# Changing a minibinder against an archaeal PhoU domain protein

Target, a PhoU domain-containing protein from Archaea: MSPPPVRTNLDERMAILRGMMDRFFQMVHEGYTSTYREADRDVAFQESMELRSDAAAQAEHLAQELLLVLSLNQPLLSDLRIVAASLRSLDVLERLARHARDIANARRDWAERAKEGANFPIGISEGLDSMHNDVLELLGLARACFVKQESVPVERILELHSSANKVFDETLAALLEESKSKVAGREGRMLLVTIARRLERSAYNLMRLFDLWNHAQTNQWIRFESMAHED

Starting binder, 76 residues: SEDERLAEAFKKLLTFFKREEKQLAEAAAKSSGSKSERRFSRYRSDFKSSYRTLLKIAKKFGFPEIVAIIEELLNQ

Here is the predicted structure of the unmutated complex.
């Protein structure tokens, strides 16, 4: 008796793709973390440039593998939605790598100003760290969705996104008050706004990953970031 | 025939992205105000990024029909 057609071929390829996605999520998560926490700002920036380059290469490689799955296996509706969501997620992850580079560059420029006597406003650093932690948790939750096929943890992602937005608004307001002082100077304040903006944009773009996964899982299109801004 | 299968896969994925973009445009039209337009514009940017990724791959595989389709989509 000849063996029946092996459905496990598609299942095996999808499992391999999840492993590749897991590595990509890990690369971005680790790089986003280390380039922010690295005390040597020149090293942090150099590592962030490598992260951006590696993320771009990984995104292209994964896109080719996703298309090969489509061409060889003709996945059904739910598997097609997963492949499409995975392909679109690559753009989001690559963008996060670019945000990490922008943040590392701005922090390097800030370190040069500190050598010239500029003082870092203490309340601002805590706000930036809070947003960075929110981004990392959102990224970990998105990784669990795509890799472990977990459902979107709606309450938690709304809480994290709302926290990042609230802290961003508070940080921006504090920096505007600092414009009446000599603590950071005008150019220093612009660097800090750049950092805060990239962190806020990272959280915003991460909400897209949950929209994509939810559509893949449920065939329903929901804009989770709109729910956070109820008004 | 491998080339034919890959070209079909490109077309299937492009059709799926176009369908999703249309669904988002229709959802935005049901919502009023400039917030709807900003949301749709942001998603269009993400679709364009996806199309650019596929364009690089279609050029690498040498599929001029697919390249032309994607370039048309990017100009919309």
């Amino acid at each position: 008796m000849s063996p029946p057609p092996v459905r496990t071929n598609l299942d095996e390829r999808m499992a391999i793709l999840r492993g590749m996605m897991d590595r990509f999520f890990q690369m971005v998560h680790e790089g986003y973390t280390s380039t922010y926490r690295e005390a040597d700002r020149d090293v942090a920036f150099q590592e962030s440039m490598e992260l951006r380059s590696d993320a771009a290469a990984q995104a292209e490689h994964l896109a080719q593998e996703l298309l090969l799955v489509l061409s060889l296996n003709q996945p059904l509706l739910s598997d097609l939605r997963i492949v499409a969501a995975s392909l679109r997620s690559l753009d989001v992850l690559e963008r996060l790598a670019r945000h990490a580079r922008d943040i590392a560059n701005a922090r390097r420029d800030w370190a040069e100003r500190a050598k010239e006597g500029a003082n870092f406003p203490i309340g601002i650093s805590e706000g930036l760290d809070s947003m960075h932690n929110d981004v990392l948790e959102l990224l970990g939750l998105a990784r669990a969705c795509f890799v472990k096929q977990e459902s979107v943890p709606v309450e938690r992602i709304l809480e994290l996104h709302s926290s990042a937005n609230k802290v961003f608004d508070e940080t921006l307001a504090a920096l505007l008050e600092e414009s009446k002082s000599k603590v950071a100077g005008r150019e220093g304040r612009m660097l800090l706004v750049t950092i805060a903006r990239r962190l806020e944009r990272s959280a915003y773009n991460l909400m897209r990953l949950f929209d994509l996964w939810n559509h893949a899982q449920t065939n329903q299109w929901i804009r989770f970031e709109s729910m956070a801004h109820e008004d | 025939s491998e080339d034919e299968r890959l070209a079909e896969a490109f077309k299937k994925l492009l059709t799926f992205f176009k369908r999703e973009e249309k669904q988002l445009a229709e959802a935005a039209a049901k919502s009023s105000g400039s917030k709807s337009e900003r949301r749709f514009s942001r998603y269009r940017s993400d679709f364009k990024s996806s199309y650019r990724t596929l364009l690089k791959i279609a050029k690498k595989f040498g599929f001029p029909e697919i390249v032309a389709i994607i370039e048309e989509l990017l100009n919309q």

The site is largely helical. At one end, the target offers a nonpolar surface that includes Leu67, Leu70, Leu80, Ala84 and Leu87. At the other lie Arg88, Asp91, Arg208, His215 and a loop carrying Trp221 and Arg223. The binder meets this surface with helices 1 and 2.

Nothing here was measured: all structures and effects on binding are computed. Each step changes the reference, meaning the best binder so far, and is compared with it.

## Step 1: E20A

Binder Glu20, in helix 1, forms a salt bridge with target Arg88 and a hydrogen bond to His215. What is the verdict on E20A?

Prediction: Unfavourable, with much weaker binding. The model cannot place the variant with confidence. Alanine can make neither polar interaction, which suggests that this glutamate anchors the interface. The reference stays.

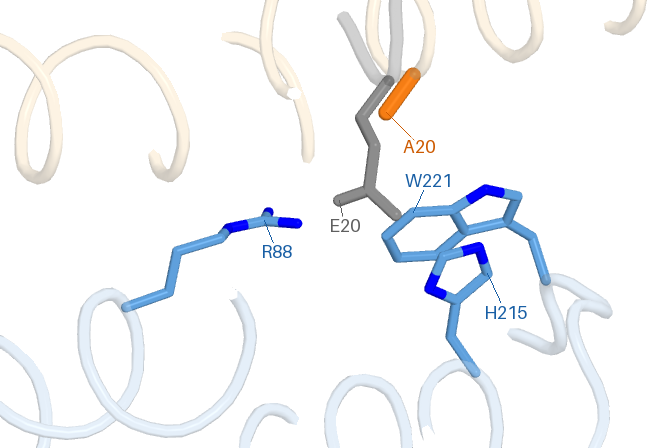
E20A beside target Arg88, His215 and Trp221, with the old side chain gray, the new one orange and target residues blue. These views use one predicted model apiece and draw its polar contacts as dashes; the text counts only contacts that most of the models share.

## Step 2: A9L, F47N, L54W

Binder Ala9 rests against target Leu70 and Ser71. In helix 2, Phe47 lies on target Arg88, and Leu54 on Leu67 and Leu87. Do these changes disrupt association?

Prediction: Yes, severely, and no reliable pose emerges. Larger residues at 9 and 54 may crowd the nonpolar surface, while asparagine gives up the ring at 47, but their effects cannot be separated. None is kept.

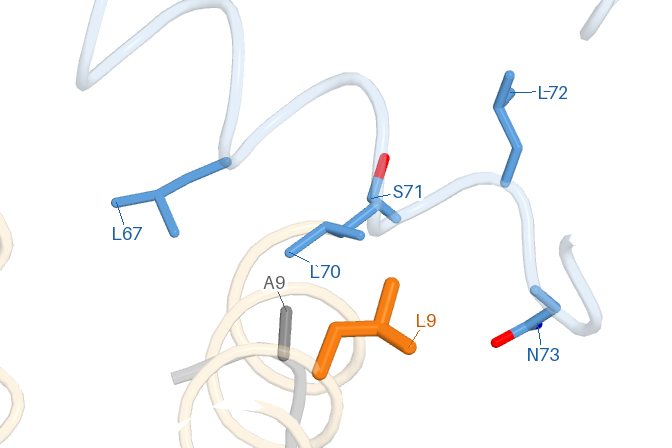
A9L with target Leu67, Leu70, Ser71, Leu72 and Asn73.

## Step 3: F17I

Binder Phe17, in helix 1, contacts target Ala84, Leu87 and Arg88. Is F17I deleterious to binding?

Prediction: No, it is roughly neutral. Ile17 retains only Arg88. Binder Leu54 loses target Leu67 and Leu87, while binder Phe61 reaches Leu67 and Phe47 reaches Trp221. The repacking may compensate, so a ring seems dispensable at 17. The reference keeps Phe17.

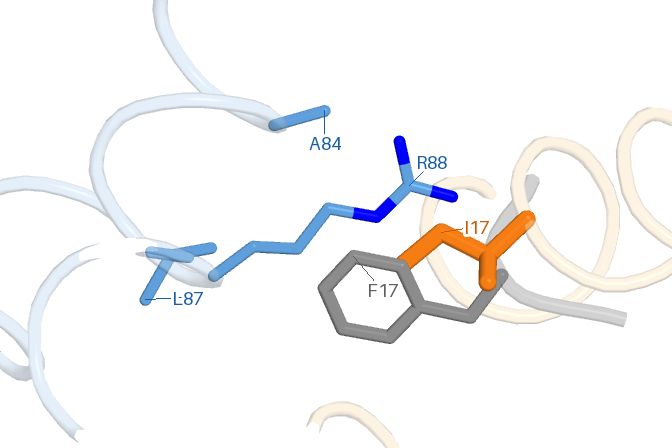
F17I with target Ala84, Leu87 and Arg88.

## Step 4: L24M, F47Y, K60M

Binder Leu24 sits against target Trp221 and Phe47 against Arg88, while binder Lys60 grazes target Gln64. How do these changes affect binding?

Prediction: They erode it. Met24 and Tyr47 keep the same partners, and Met60 settles against target Glu60 and Gln64. These contacts do not explain the decline. The reference is unchanged.

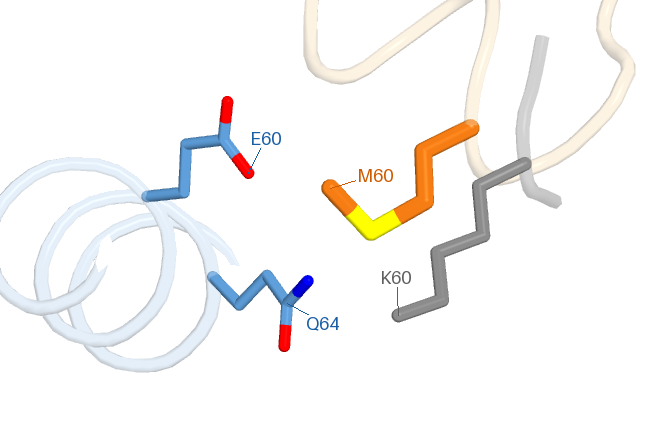
K60M with target Glu60 and Gln64.

## Step 5: Y43S, F47W, K60L

Binder Tyr43, in helix 2, hydrogen-bonds to target Asp211 and leans on Trp221 and Arg223. Phe47 covers target Arg88, and Lys60 just reaches Gln64. Should this variant keep, gain or lose binding?

Prediction: It is likely to lose a great deal. Ser43 only brushes target Tyr204 and Glu225, Trp47 spans Arg88 and Trp221, and Leu60 makes little contact. A gap at 43 or extra bulk at 47 could be responsible. All are discarded.

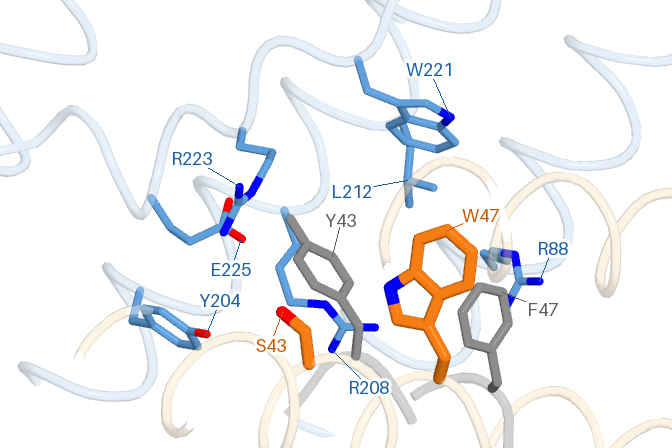
Y43S and F47W with target Arg88, Tyr204, Arg208, Leu212, Trp221, Arg223 and Glu225.

## Step 6: S31E

Binder Ser31 lies in the loop between helices 1 and 2, with no lasting target contact. What is the verdict on S31E?

Prediction: Favourable, with much stronger binding. Glu31 forms a salt bridge with target Arg223. Binder Leu24 and Ala27 also meet that arginine, and Gln23 hydrogen-bonds to target Trp221, although some contacts elsewhere lapse. The added negative charge probably fastens this end of the binder to the target's loop. This variant becomes the reference.

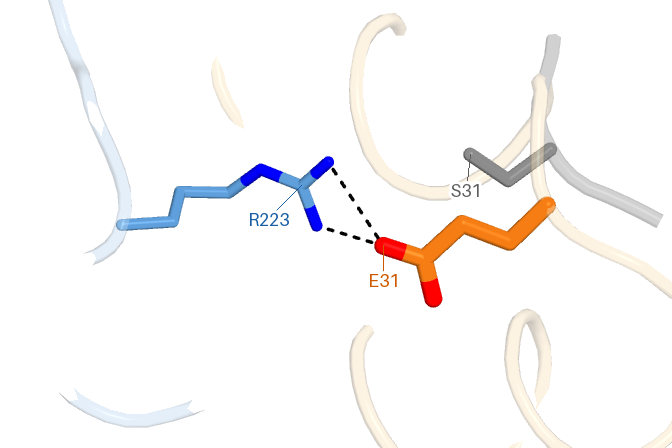
S31E with target Arg223.

## Step 7: F16Y, L24E, S50H

Binder Phe16 lies against target Leu80, Arg81 and Ala84, and Leu24 against Trp221 and Arg223. Binder Ser50 skims target Leu87 and Arg88. Do these changes disrupt association?

Prediction: Yes, strongly. Glu24 pairs with target Arg88 and Arg208, and His50 hydrogen-bonds to Arg88 and Asp91. However, Tyr16 loses target Arg81 and binder Glu20 loses His215. The new polar contacts may come at the expense of an existing network. The reference stands.

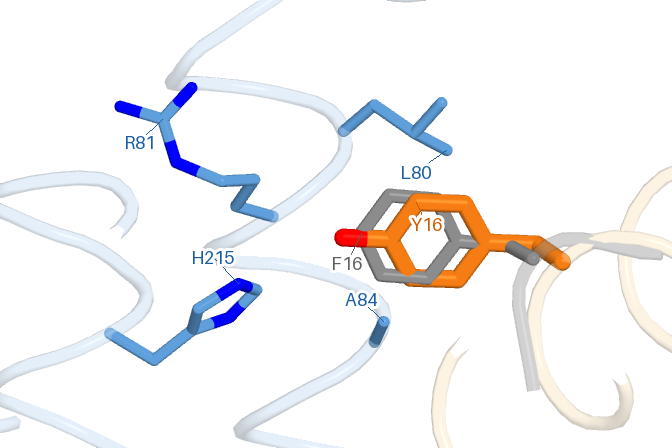
F16Y with target Leu80, Arg81, Ala84 and His215.

## Step 8: A9L, Q23I, R39Q

Binder Ala9 touches target Leu70 and Ser71, and Gln23 hydrogen-bonds to Trp221. Binder Arg39 sits near the like-charged target Arg223, touches Ser226 and pairs with Glu230. Is this set deleterious to binding?

Prediction: Yes, highly. Gln39 hydrogen-bonds to target Arg223 but forfeits the salt bridge, and Ile23 scarcely reaches Trp221. Leu9 keeps only target Leu70, which binder Leu13 loses. Lost polar bonds or crowding at 9 may outweigh the relief of repulsion. Nothing is carried forward.

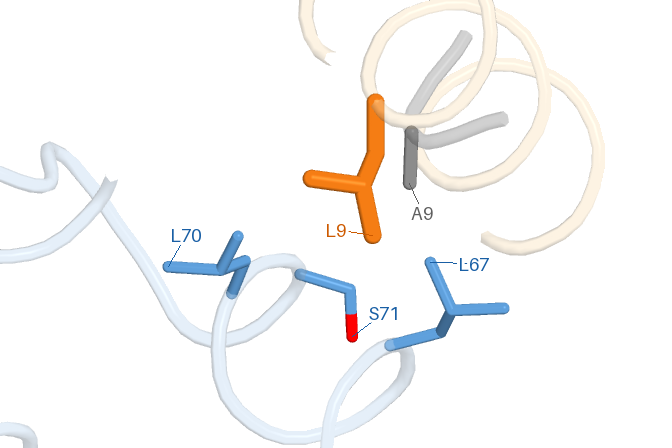
A9L with target Leu67, Leu70 and Ser71.

## Step 9: F10E

Binder Phe10, in helix 1, rests on target Leu67. What does F10E do to binding?

Prediction: It erodes it drastically, leaving no trustworthy pose. Burying a carboxylate against leucine is probably costly, and the ring may also support the binder's own fold. Phe10 stays.

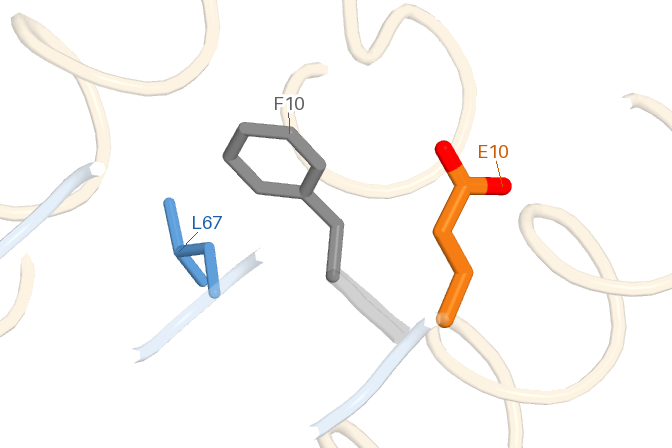
F10E with target Leu67.

## Step 10: F16Y, R39D, S50H

Binder Phe16 contacts target Leu80, Arg81 and Ala84. Arg39 pairs with target Glu230 close to Arg223, and Ser50 lightly touches Leu87 and Arg88. Is binding kept, gained or lost?

Prediction: Much of it is likely lost, and the binder's placement is uncertain. Asp39 could repel target Glu230, and His50 may be too bulky, but neither is tested alone. The reference holds.

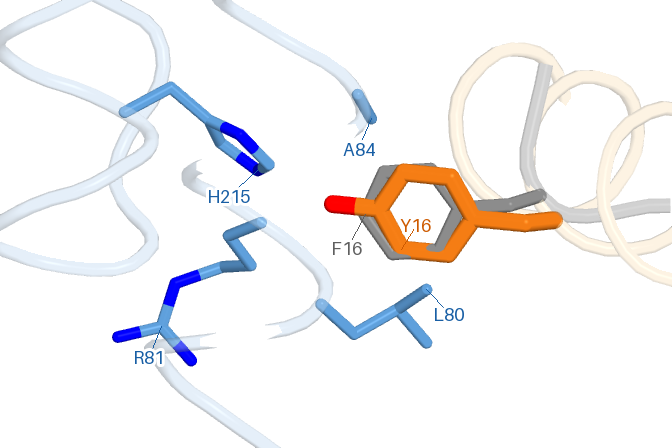
F16Y with target Leu80, Arg81, Ala84 and His215.

## Step 11: E31K, F47V, S50K

Binder Glu31 pairs with target Arg223, Phe47 lies on Arg88, and Ser50 grazes Leu87 and Arg88. What is the verdict on this combination?

Prediction: Very unfavourable, with no dependable model of the complex. Both lysines would bring positive charge near target arginines, and valine offers less surface than phenylalanine. Any of these could contribute. None is retained.

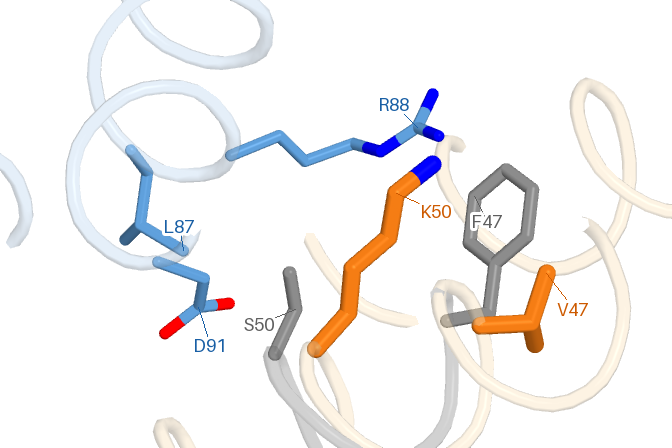
S50K and F47V with target Leu87, Arg88 and Asp91, the variant overlaid on the reference's pose.

## Step 12: F47Q

The ring of binder Phe47 lies against target Arg88. Does F47Q alone disrupt association?

Prediction: Yes, markedly. Gln47 hardly reaches the arginine. Binder Gln23 also loses its hydrogen bond to target Trp221, and Leu24 and Ala27 leave Arg223. A flat ring is a good partner for arginine, and here it seems to steady neighbouring contacts too. Phe47 remains.

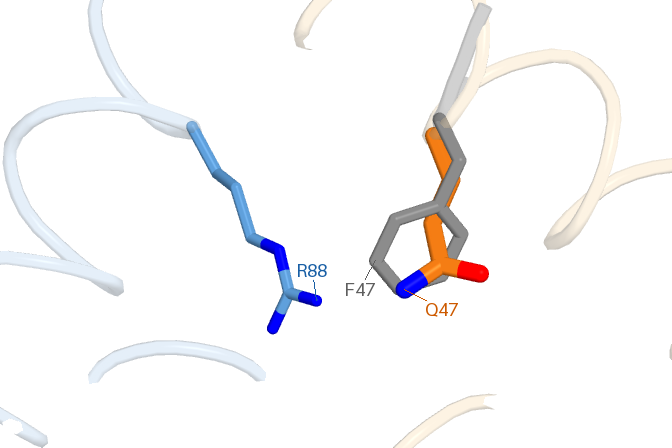
F47Q with target Arg88.

## Step 13: F17L, E20L, R39D

Binder Phe17 contacts target Ala84, Leu87 and Arg88. Glu20 bonds with target Arg88 and His215 and touches Trp221, while Arg39 pairs with Glu230 near Arg223. Are these changes deleterious to binding?

Prediction: Yes, greatly. Leu20 touches target His215 but makes neither polar bond, and Leu17 and Asp39 make only faint contacts. Given step 1, losing the glutamate is a plausible cause, though it is not isolated here. The reference stays.

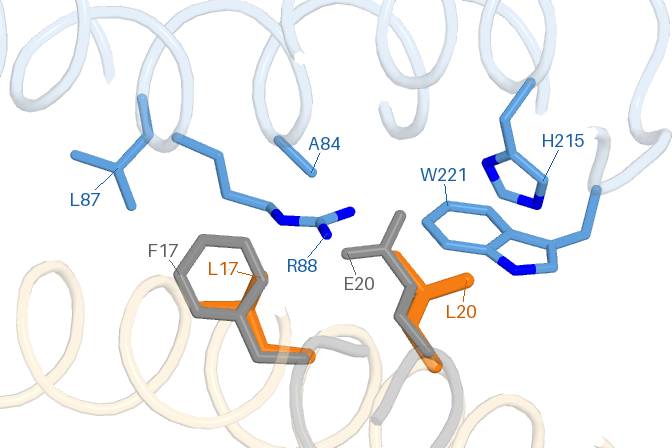
E20L and F17L with target Ala84, Leu87, Arg88, His215 and Trp221.

## Step 14: F17D, L24I, I57T

Binder Phe17 meets target Ala84, Leu87 and Arg88, and Leu24 meets Trp221 and Arg223. Binder Ile57, in helix 2, covers target Ala63, Gln64 and Leu67. How does binding respond?

Prediction: It falls steeply, and the model settles on no convincing pose. Asp17 and Thr57 put polar groups on largely nonpolar surfaces, a likely cost, though Ile24 may also matter. All are dropped.

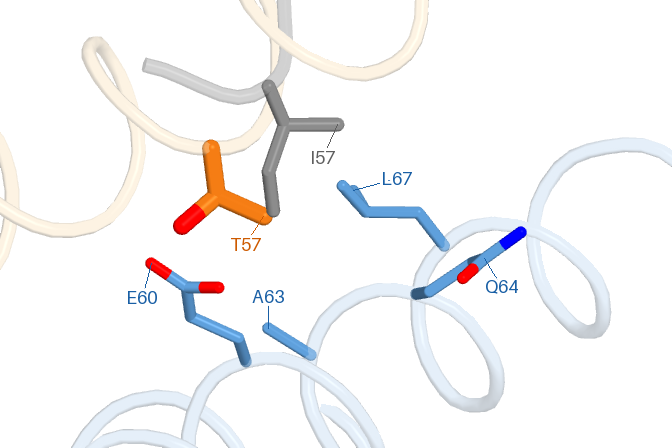
I57T with target Glu60, Ala63, Gln64 and Leu67.

## Step 15: L6F

Binder Leu6, early in helix 1, touches target Leu67 and Ser71. Should L6F keep, gain or lose binding?

Prediction: A large loss is likely. Phe6 keeps target Ser71 but trades Leu67 for Leu68, and distant binder Ala27 loses Arg223. The ring may fit poorly and nudge the helix, although such modest shifts do not fully explain the drop. Leu6 stays.

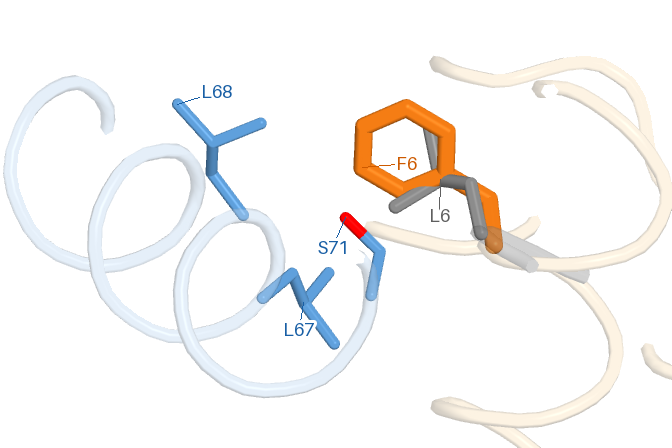
L6F with target Leu67, Leu68 and Ser71.

## Step 16: F17L, Y43L, D46E

Binder Phe17 contacts target Ala84, Leu87 and Arg88. In helix 2, Tyr43 leans on target Arg223 and Asp46 pairs with Arg208. What is the verdict on these changes?

Prediction: Favourable, as binding improves. Glu46 forms salt bridges with both target Arg88 and Arg208. Leu17 rests on Arg88 and Leu43 grazes it. Binder Phe16 gains target Leu77, while Leu24 and Ala27 lose Arg223. Glutamate's longer reach is an appealing explanation, but no change can be credited alone. All three enter the new reference.

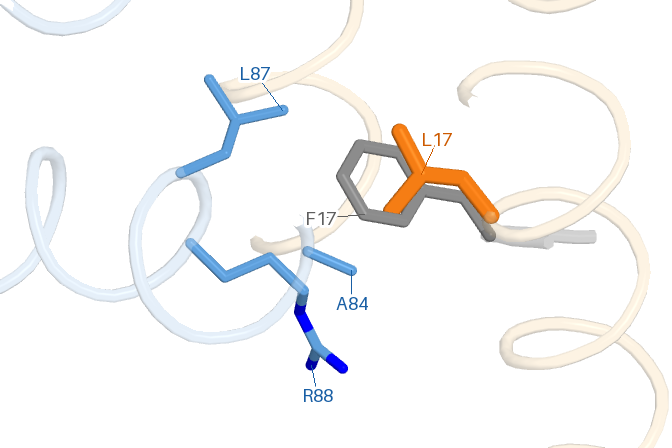
F17L with target Ala84, Leu87 and Arg88.

## Step 17: F16Y

Binder Phe16 now lies against target Leu77, Leu80, Arg81 and Ala84. Does F16Y disrupt association?

Prediction: No, association is about the same. Tyr16 keeps all these partners, and binder Lys60 replaces Lys56 in pairing with target Glu60. The hydroxyl seems tolerated, hinting that the accompanying changes drove the losses in steps 7 and 10, although the reference then was different. Phe16 is retained.

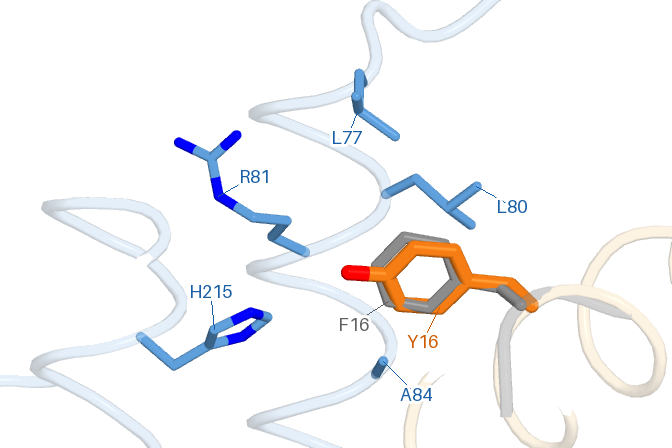
F16Y with target Leu77, Leu80, Arg81, Ala84 and His215.

## The resulting design

The best design comes from step 16 and carries F17L, S31E, Y43L and D46E. It is predicted to bind far better than the starting binder, with a confidently modelled interface.

Final binder: SEDERLAEAFKKLLTFLKREEKQLAEAAAKESGSKSERRFSRLRSEFKSSYRTLLKIAKKFGFPEIVAIIEELLNQ

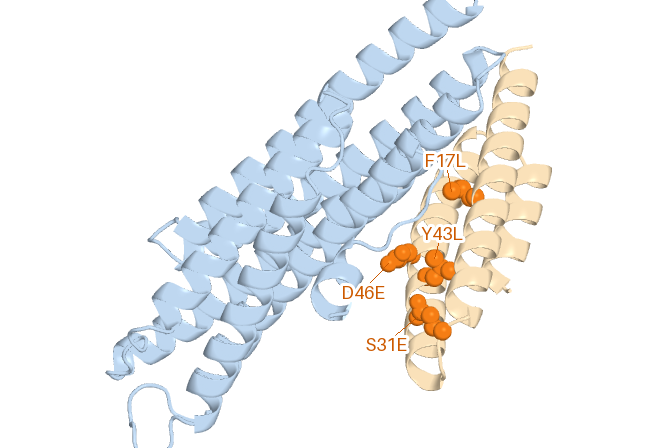
The final complex, with the target pale blue, the binder pale orange and side chains that differ from the start as orange spheres.

## What this target wants from a binder

The predictions favour well-placed acids facing the target's arginines: binder Glu20 at Arg88, Glu31 at Arg223, and Glu46 between Arg88 and Arg208. Single changes support the first two, while Glu46 is supported only as part of a set. They also favour binder Phe47 against target Arg88. Every variant replacing it fares worse, although only glutamine is tested alone.

On the nonpolar surface, the models favour binder Leu6 and Phe10 at target Leu67, with Ala9, Leu13, Leu54 and Ile57 completing the packing. Binder position 16 accepts phenylalanine or tyrosine, and position 17 accepts phenylalanine, isoleucine or, in the final combination, leucine.

The predictions argue against removing the acid at binder position 20, putting an acid at 10, or swapping Leu6 for phenylalanine. More tentatively, since the evidence comes from combined changes, they disfavour bulk at 9, 50 and 54, polar residues at 17 and 57, and new positive charges beside the target's arginines.